The binder covers a surface of a bacterial N-acetylmuramoyl-L-alanine amidase that includes an exposed strand edge, an aromatic patch and a hydrophobic groove between helices, with charged residues around the rim. The structures and outcomes described here are computed rather than measured, so each ranking is a prediction of binding.

Target sequence: MTARKIDTIVIHCSATEYGNRSIFKRWHKKRGWDDVGYHFIINNSYPKKKDWYNKTPDFSSDGRIEKGRPVEIAGAHVRLHNENTVGICLVGDRTFTAKQFESLKKLVKRLSLEFKISSIKGHYEFDTAQEQGKTCPNINMVMLRKLLTDPD

Starting binder, a 94-residue minibinder: MELELFELVDRLRDASSYEEMKRVAREIVRLLARNGRTGIRVYVWRDNGSLNVMVVARTASGFPVVEFQVSRSPTEEEKEVPEDSRGVIPFAED

The predicted pose of the binder on its target:
């Protein structure tokens, strides 16, 4: 089995205020996919639907990194751009936390040591997402790239 | 500081006016500064029909952080906020 040449990290959001890897895997399988489409998921304080709607946050969940699809397998997260990319999904629609950004920075650093990463993009920055009018990840990518590439 | 910040970000998200948003943002900046953050910047912009706020800072050790980003529907008066993603000059600095 030939290893994929991963050169790009793609940032997504779940477009929900709650969730975790298990929920997204279930949703993606119902849509006909073999596994969750992302390689990594970064949780917020609302891992379950009831946590969000009842306003009972689980702060221990905030920033937790869950593994999705194995990185050896192409994701299903950016139409026509899955082969050379790794997909990271932050749980959230309209709010993203310090713990999530901290975990994202650590994960990007780890992936950059493992692969020859040349690009960090938000989903909306791809042509196929633009054709669909997507705004994912709903994060200011200009500012986020500065954070993610700034030396510690 | 984590719980206090969480609650203030919630209030920022639910703010019903630009003036309320600015008051809450100032509380957030003060909280961050009391907890050793420096270089605190608040960015406010409109994008895709949303009002967005991002706060960045540096830790006491000098490491850059994004403290949060939050979005909500703009009020009528907030439609005057720029659509530029670079946002507004910080309300307060260390």
């Amino acid at each position: 089995m030939t290893a994929r040449k991963i050169d790009t990290i793609v940032i997504h959001c779940s477009a929900t205020e709650y969730g975790n890897r298990s929920i997204f895997k279930r949703w993606h399988k119902k849509r006909g996919w073999d596994d969750v489409g992302y390689h990594f998921i970064i949780n917020n304080s609302y891992p379950k639907k009831k946590d969000w709607y009842n306003k009972t946050p689980d702060f221990s969940s905030d920033g937790r990194i869950e593994k999705g699809r194995p990185v050896e397998i192409a994701g299903a997260h950016v139409r026509l751009h899955n082969e050379n990319t790794v997909g990271i999904c932050l749980v959230g629609d309209r709010t993203f936390t310090a713990k999530q950004f901290e975990s994202l920075k650590k994960l990007v650093k780890r992936l950059s040591l493992e692969f020859k990463i040349s690009s960090i993009k938000g989903h909306y920055e791809f042509d196929t997402a633009q054709e669909q009018g997507k705004t994912c990840p709903n994060i200011n990518m200009v500012m986020l790239r500065k954070l993610l590439t700034d030396p510690d | 500081m984590e719980l206090e910040l969480f609650e203030l970000v919630d209030r920022l998200r639910d703010a019903s006016s630009y003036e309320e948003m600015k008051r809450v943002a100032r509380e957030i900046v003060r909280l961050l500064a009391r907890n050793g953050r420096t270089g605190i910047r608040v960015y406010v912009w409109r994008d895709n029909g949303s009002l967005n706020v991002m706060v960045v800072a540096r830790t006491a050790s000098g490491f850059p952080v994004v403290e949060f980003q939050v979005s909500r529907s703009p009020t009528e008066e907030e439609k005057e906020v720029p659509e530029d993603s670079r946002g507004v000059i910080p309300f307060a600095e260390d």

The binder's third strand pairs with the target's backbone, Glu67 with Ala98, Gln69 with Phe96 and Ser71 with Arg94, while its first helix lies across the target's Tyr46, Trp52, Pro57 and Phe59. Each candidate is made from, and compared with, the reference, meaning the best design so far.

The first candidate combines R72F in the third strand with P82E and S85K in a loop, and ranks far lower. Binder Arg72 and Pro82 have no steady target contact, nor do their replacements, and Lys85 loses the serine's faint contact with target Asn140. The binder shifts on the target, but these local contacts do not explain so large a drop.

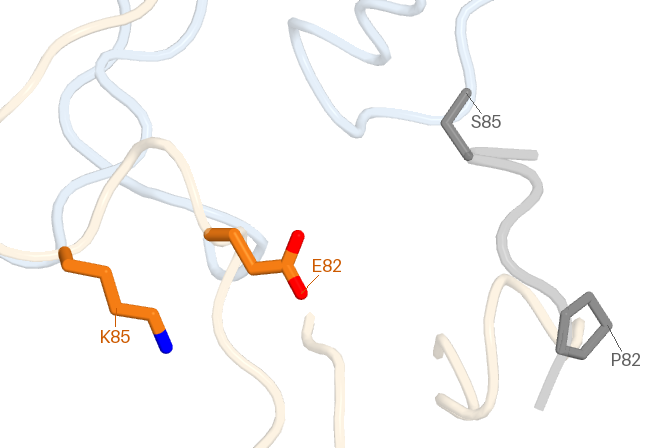
S85K and P82E, with the old binder laid onto the new pose, old side chains in gray and new ones in orange; target residues, blue in the close-ups, are too distant to be drawn here. Throughout, dashed lines are the polar contacts of just the one model drawn; the text follows the consensus of the predictions, so the two can differ.

With Y43R in the first strand and V70A in the third, the design ranks much lower. Arg43 still rests against target Met143, and Ala70 grazes target Arg94 and Thr95 as the valine does. However, binder Ser71 loses its backbone hydrogen bond to target Arg94. A charged group may suit methionine less than a ring does, and alanine may support the strand less well.

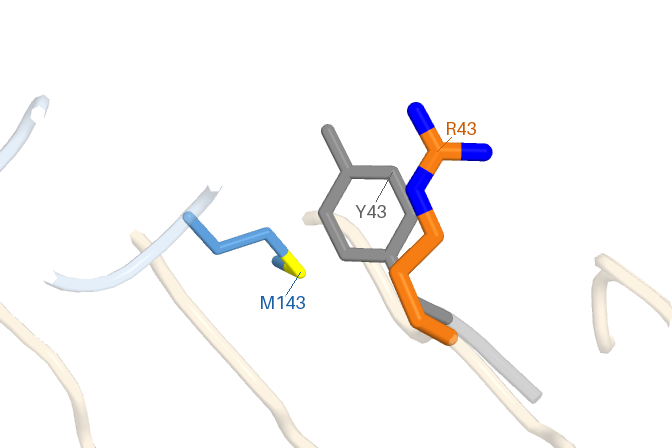
Y43R beside target Met143.

F68Y, S71Q and R72Y, all in the third strand, rank far below the reference. The variant cannot be placed reliably, so its contacts are unknown. In the reference, Phe68 brushes target Phe96 and Phe101, and Ser71 sits against target Arg94. Larger side chains might crowd this end of the paired strand.

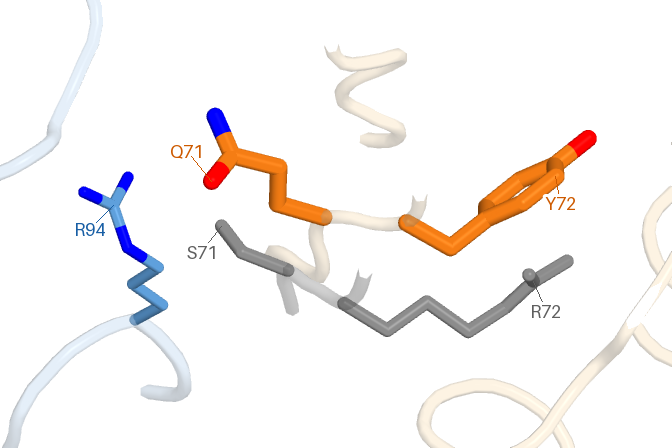
S71Q and R72Y near target Arg94.

Pairing E67G with R72D in the same strand also gives a far lower rank, and the binder's position is uncertain. Glycine could still form Glu67's backbone bond to target Ala98, but its flexibility may loosen the strand. Aspartate, too, is a poor strand former.

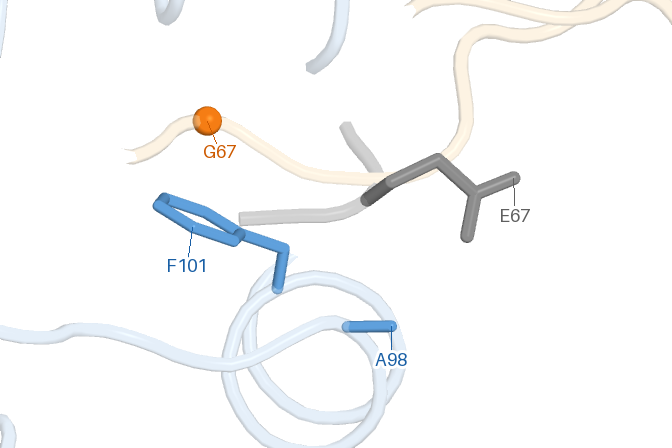
E67G near target Ala98 and Phe101, with the variant laid onto the earlier design's pose.

A candidate carrying F6E in the first helix and the loop substitutions N48R and S85N ranks much lower. Binder Phe6 normally nestles among target Tyr46, Pro57 and Phe59, where a carboxylate would probably be costly to bury. Binder Asn48's contact with target Thr135 is also at stake, and no dependable pose emerges to separate these effects.

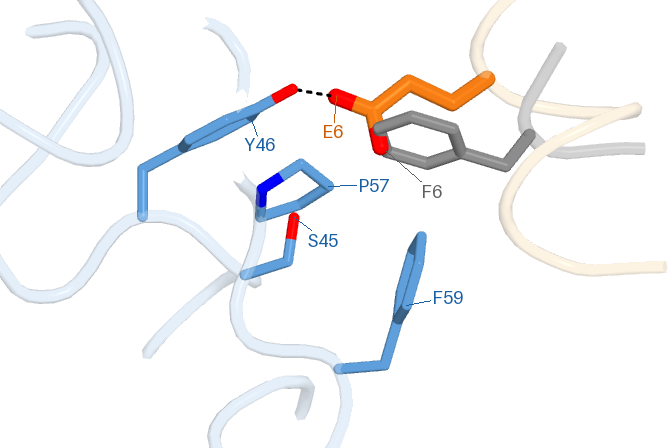
F6E among target Ser45, Tyr46, Pro57 and Phe59.

V9Y and R13K in the first helix, together with N48A, rank far lower and leave the placement unresolved. Binder Arg13 forms a salt bridge with target Glu17, leans on Trp52 and hydrogen-bonds to Thr95. Lysine keeps the charge but lacks the flat guanidinium group, while tyrosine may be too bulky where Val9 just reaches target Thr95.

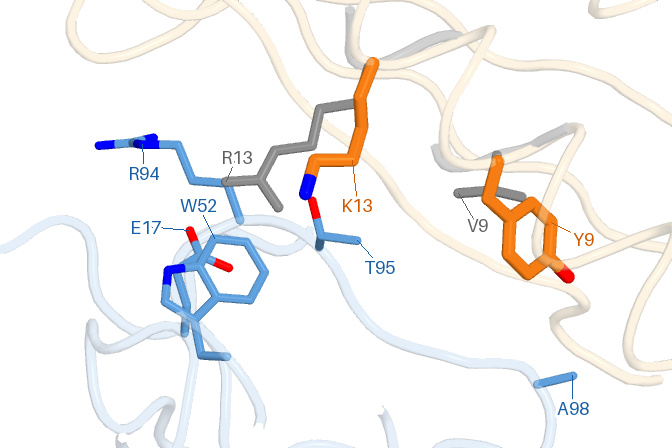
R13K and V9Y with target Glu17, Trp52, Arg94, Thr95 and Ala98.

The combination of F6D and S71T ranks well below the reference, a large fall that comes without a trustworthy pose. Aspartate offers charge and little surface to the target's aromatic patch. Threonine adds a branch beside target Arg94, and may share responsibility.

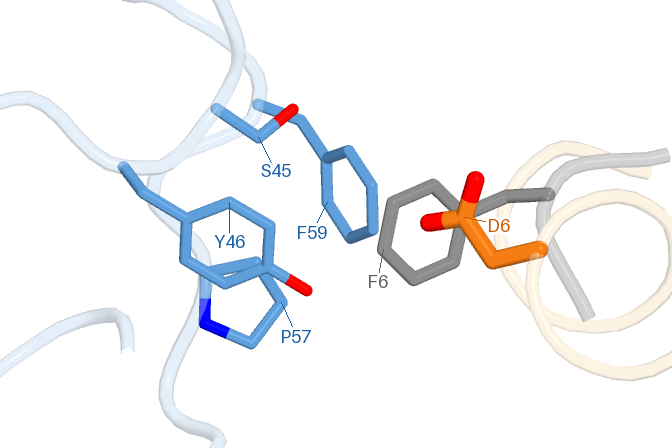
F6D with target Ser45, Tyr46, Pro57 and Phe59.

When F6E and S85N are joined by Q69H in the third strand, the design ranks far lower and cannot be positioned with confidence. Binder Gln69 hydrogen-bonds to the backbone of target Asn138 and Asn140 and lies against Ile139. A histidine ring is unlikely to copy that geometry, although the acid at position 6 could be enough to account for the result.

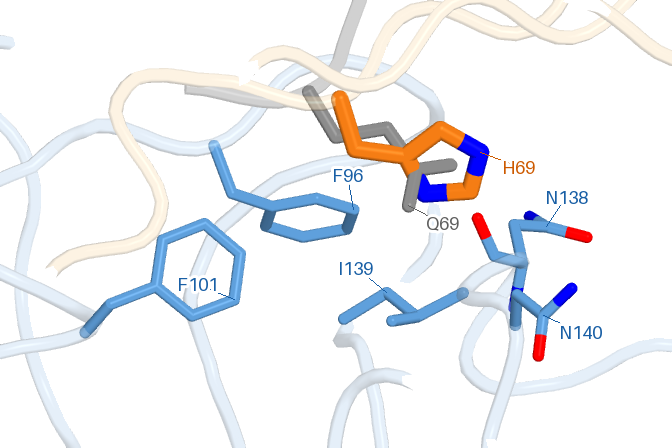
Q69H with target Phe96, Phe101, Asn138, Ile139 and Asn140.

Next come F6L, R13K and R72L, which rank much lower. Leucine remains hydrophobic but offers target Tyr46 and Phe59 no ring, and lysine again replaces the well-connected Arg13. With the pose uncertain, the effect of each substitution is unknown.

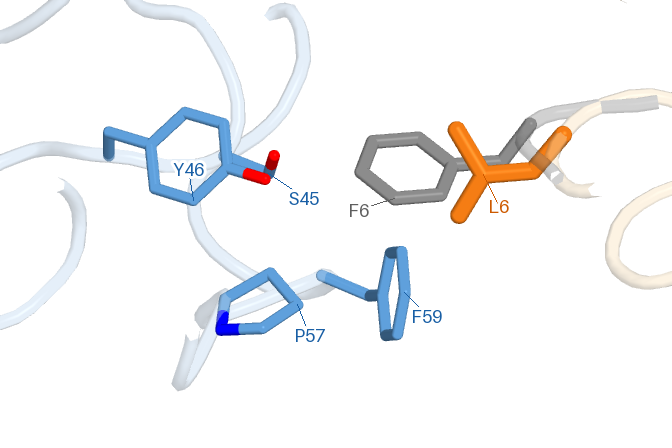
F6L with target Ser45, Tyr46, Pro57 and Phe59.

E2K and F6Y in the first helix, with V66I in the third strand, rank higher. Tyr6 keeps the ring against target Pro57 and Phe59 and adds a hydrogen bond to Tyr46. Ile66 retains the valine's contacts with target Phe101 and Leu147 and also reaches Leu144. Lys2 gives up Glu2's salt bridge to target Lys99, so the new hydrogen bond and fuller groove plausibly outweigh that loss. All three substitutions enter the reference.

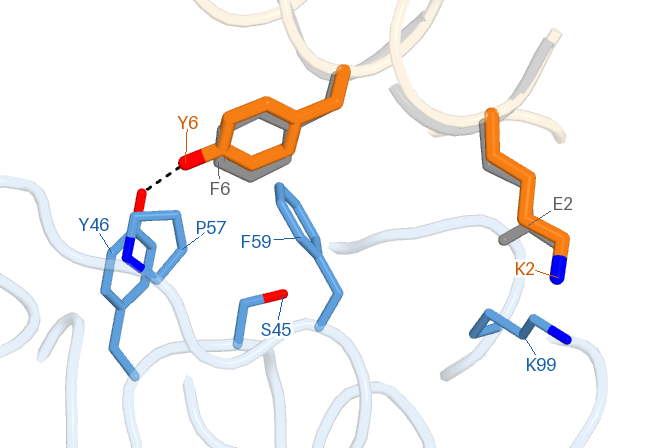
F6Y and E2K with target Ser45, Tyr46, Pro57, Phe59 and Lys99.

Against this new reference, F63M and F68A in the third strand plus S73E in the following loop rank far lower. The variant has no reliable placement. It removes the ring that rests on target Asp152 and the one that skims target Phe96 and Phe101, which may also support the binder's own fold. The replaced Ser73 only grazes target Arg94.

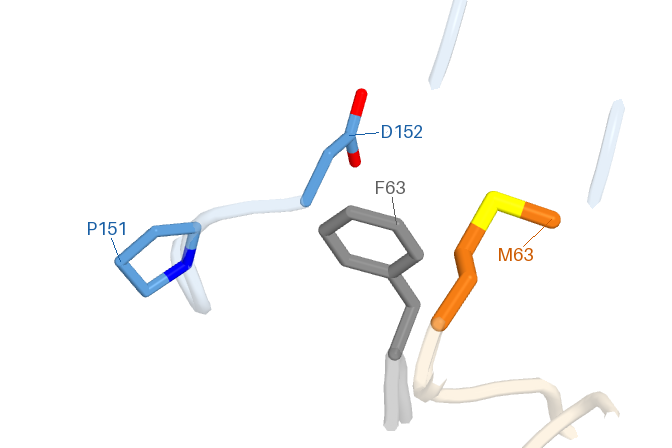
F63M beside target Pro151 and Asp152.

L3I in the first helix and E67R in the third strand give a much lower rank, again with an unsettled pose. Isoleucine's branching is less favorable in a helix and may alter Leu3's fit against target Phe59. Position 67 bonds through its backbone, but arginine there could bring positive charge near target Lys99.

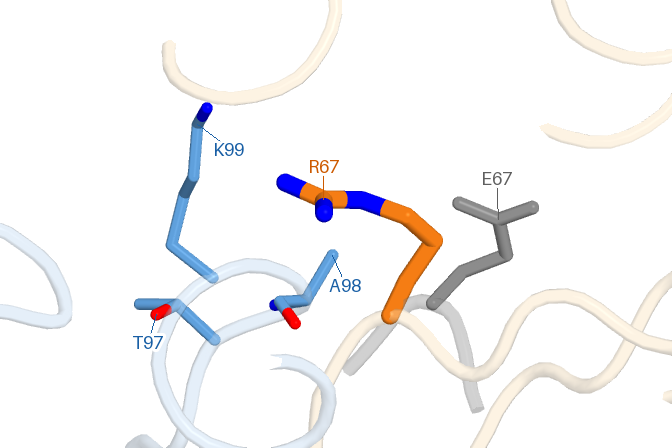
E67R near target Thr97, Ala98 and Lys99, with the variant laid onto the earlier design's pose.

The candidate with R13H, N48L and F63Y ranks far lower, and its contacts cannot be read reliably. In this reference, binder Arg13 hydrogen-bonds to target Thr95 and lies against Arg94 despite their like charges. Histidine may lack the reach to do so. The contacts of position 48 with target Thr135 and position 63 with target Asp152 could change as well.

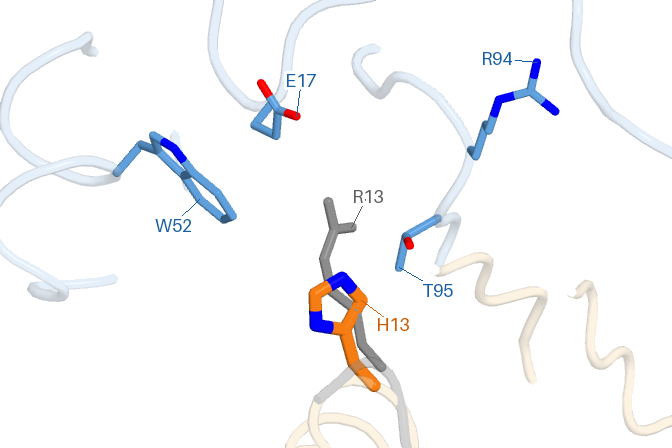
R13H with target Glu17, Trp52, Arg94 and Thr95.

Combining L3I, R13T and Q69E likewise ranks much lower, with no clear binding arrangement. Threonine is far shorter than Arg13. Glutamate matches Gln69's shape but cannot donate hydrogen bonds, so it probably suits the target backbone at Asn138 and Asn140 poorly.

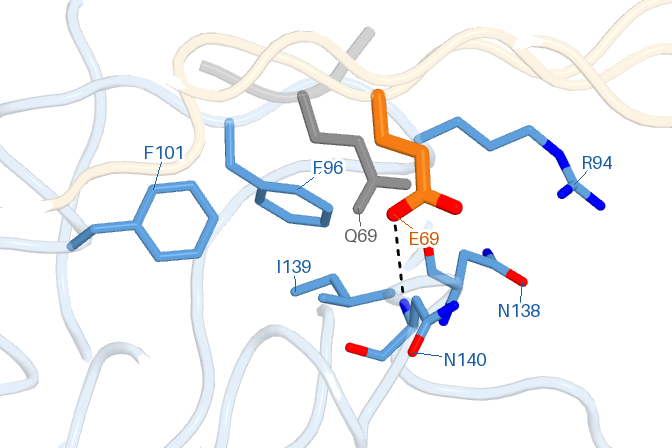
Q69E with target Arg94, Phe96, Phe101, Asn138, Ile139 and Asn140.

R13L with I66L ranks far below the reference. Leu13 has no side-chain donor for target Thr95, and Leu66 brings a different shape to the groove of target Phe101, Leu144 and Leu147. Either could matter, since the modelled pose is too uncertain to tell.

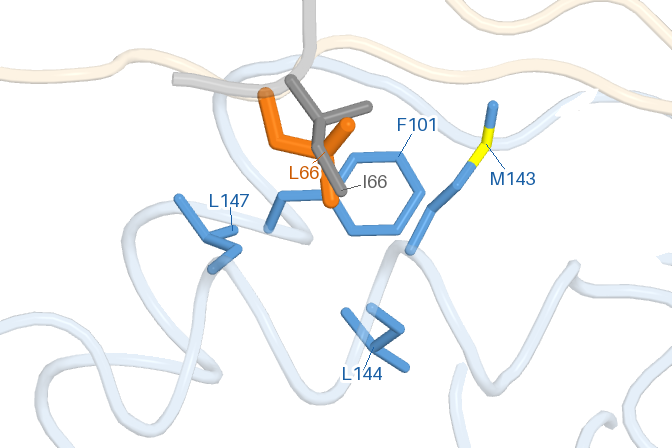
I66L with target Phe101, Met143, Leu144 and Leu147, the variant laid onto the earlier design's pose.

K2E, Y6L and Q69N together rank lower. Glu2 restores the salt bridge to target Lys99, and Leu6 still contacts the aromatic patch, though without a hydrogen bond to Tyr46. The shorter Asn69 stays paired with target Phe96 but loses the bonds to the Asn138 and Asn140 backbone. Binder Arg13 also releases target Thr95. New contacts elsewhere, including a bond from binder Asp47 to target Asn140, apparently do not compensate.

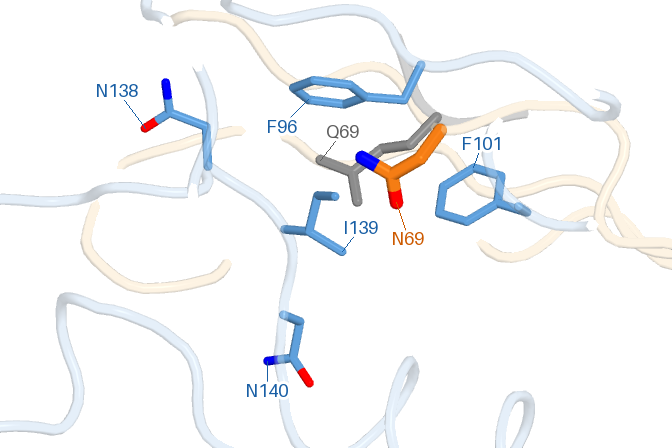
Q69N with target Phe96, Phe101, Asn138, Ile139 and Asn140.

With K2E and F63Y, the design ranks higher. Glu2 regains its salt bridge to target Lys99, despite sitting near the like-charged Asp62. Tyr63 stays against target Asp152 and adds both packing and a hydrogen bond with Glu102. Each substitution has appeared in a lower-ranking candidate, which suggests that its companions there were the obstacle. Both are carried into the reference, though their separate contributions are unknown.

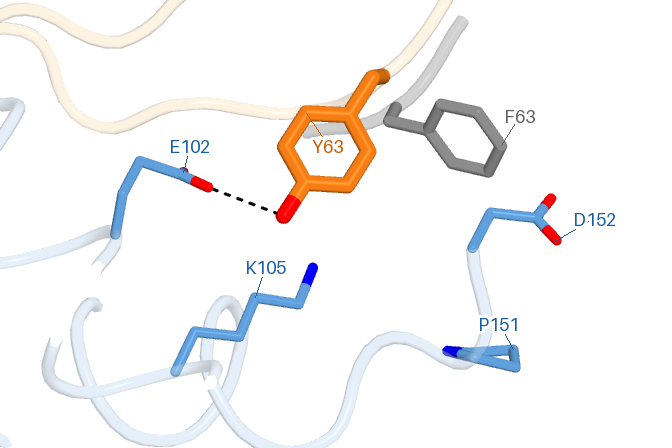
F63Y with target Glu102, Lys105, Pro151 and Asp152.

L3R and Q69F rank far lower. Arg3 still meets target Phe59, but puts a charge on a nonpolar surface. Phe69 keeps the strand pairing and lies against target Phe96, Phe101, Asn138 and Ile139, yet loses glutamine's hydrogen bonds to the loop backbone. Binder Asn48 also leaves target Thr135, and Ile66 leaves Leu144. Added hydrophobic contact appears a poor exchange for those polar bonds.

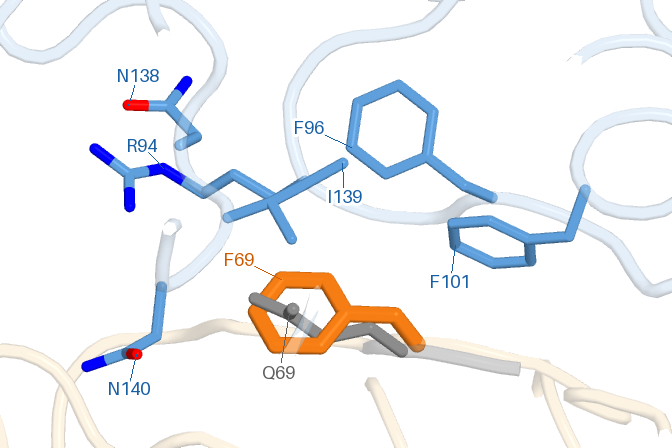
Q69F with target Arg94, Phe96, Phe101, Asn138, Ile139 and Asn140.

The best design is the reference established by K2E and F63Y. It differs from the start by F6Y, F63Y and V66I, ranks far higher, and has a confidently predicted interface.

Final sequence: MELELYELVDRLRDASSYEEMKRVAREIVRLLARNGRTGIRVYVWRDNGSLNVMVVARTASGYPVIEFQVSRSPTEEEKEVPEDSRGVIPFAED

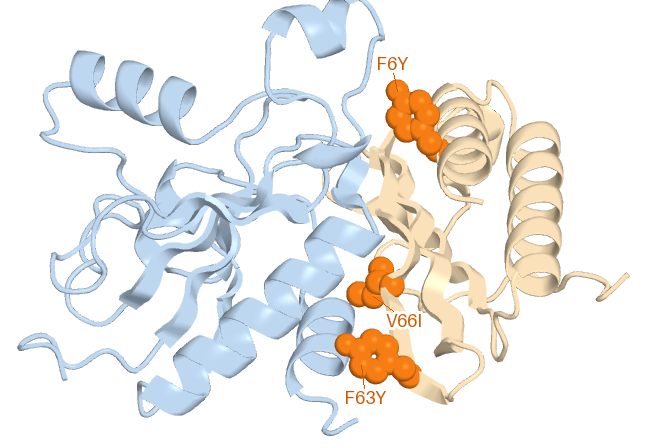
The whole final complex, with the target in pale blue, the binder in pale orange and the side chains that differ from the start as orange spheres.

On this target, the predictions favor a binder strand that pairs with the edge from Arg94 to Ala98 through binder positions 67, 69 and 71. Glutamine suits position 69, where it can reach the backbone of target Asn138 and Asn140; candidates with histidine, glutamate, asparagine or phenylalanine there all rank lower. Isoleucine at position 66 fills the groove of target Phe101, Leu144 and Leu147, and binder Tyr43 and Met54 cover the nearby Met143.

Tyrosine is favored at positions 6 and 63, where it keeps a ring against the target and adds a hydrogen bond, to Tyr46 and Glu102 respectively. The preferred first helix also offers Glu2 to target Lys99, Leu3 to Phe59, and Arg13 to Trp52 and Thr95. The predictions argue against acids in the aromatic patch, replacing Arg13, and flexible or poorly strand-forming residues along the paired edge. Because every candidate changes several positions, these preferences are inferences from combinations.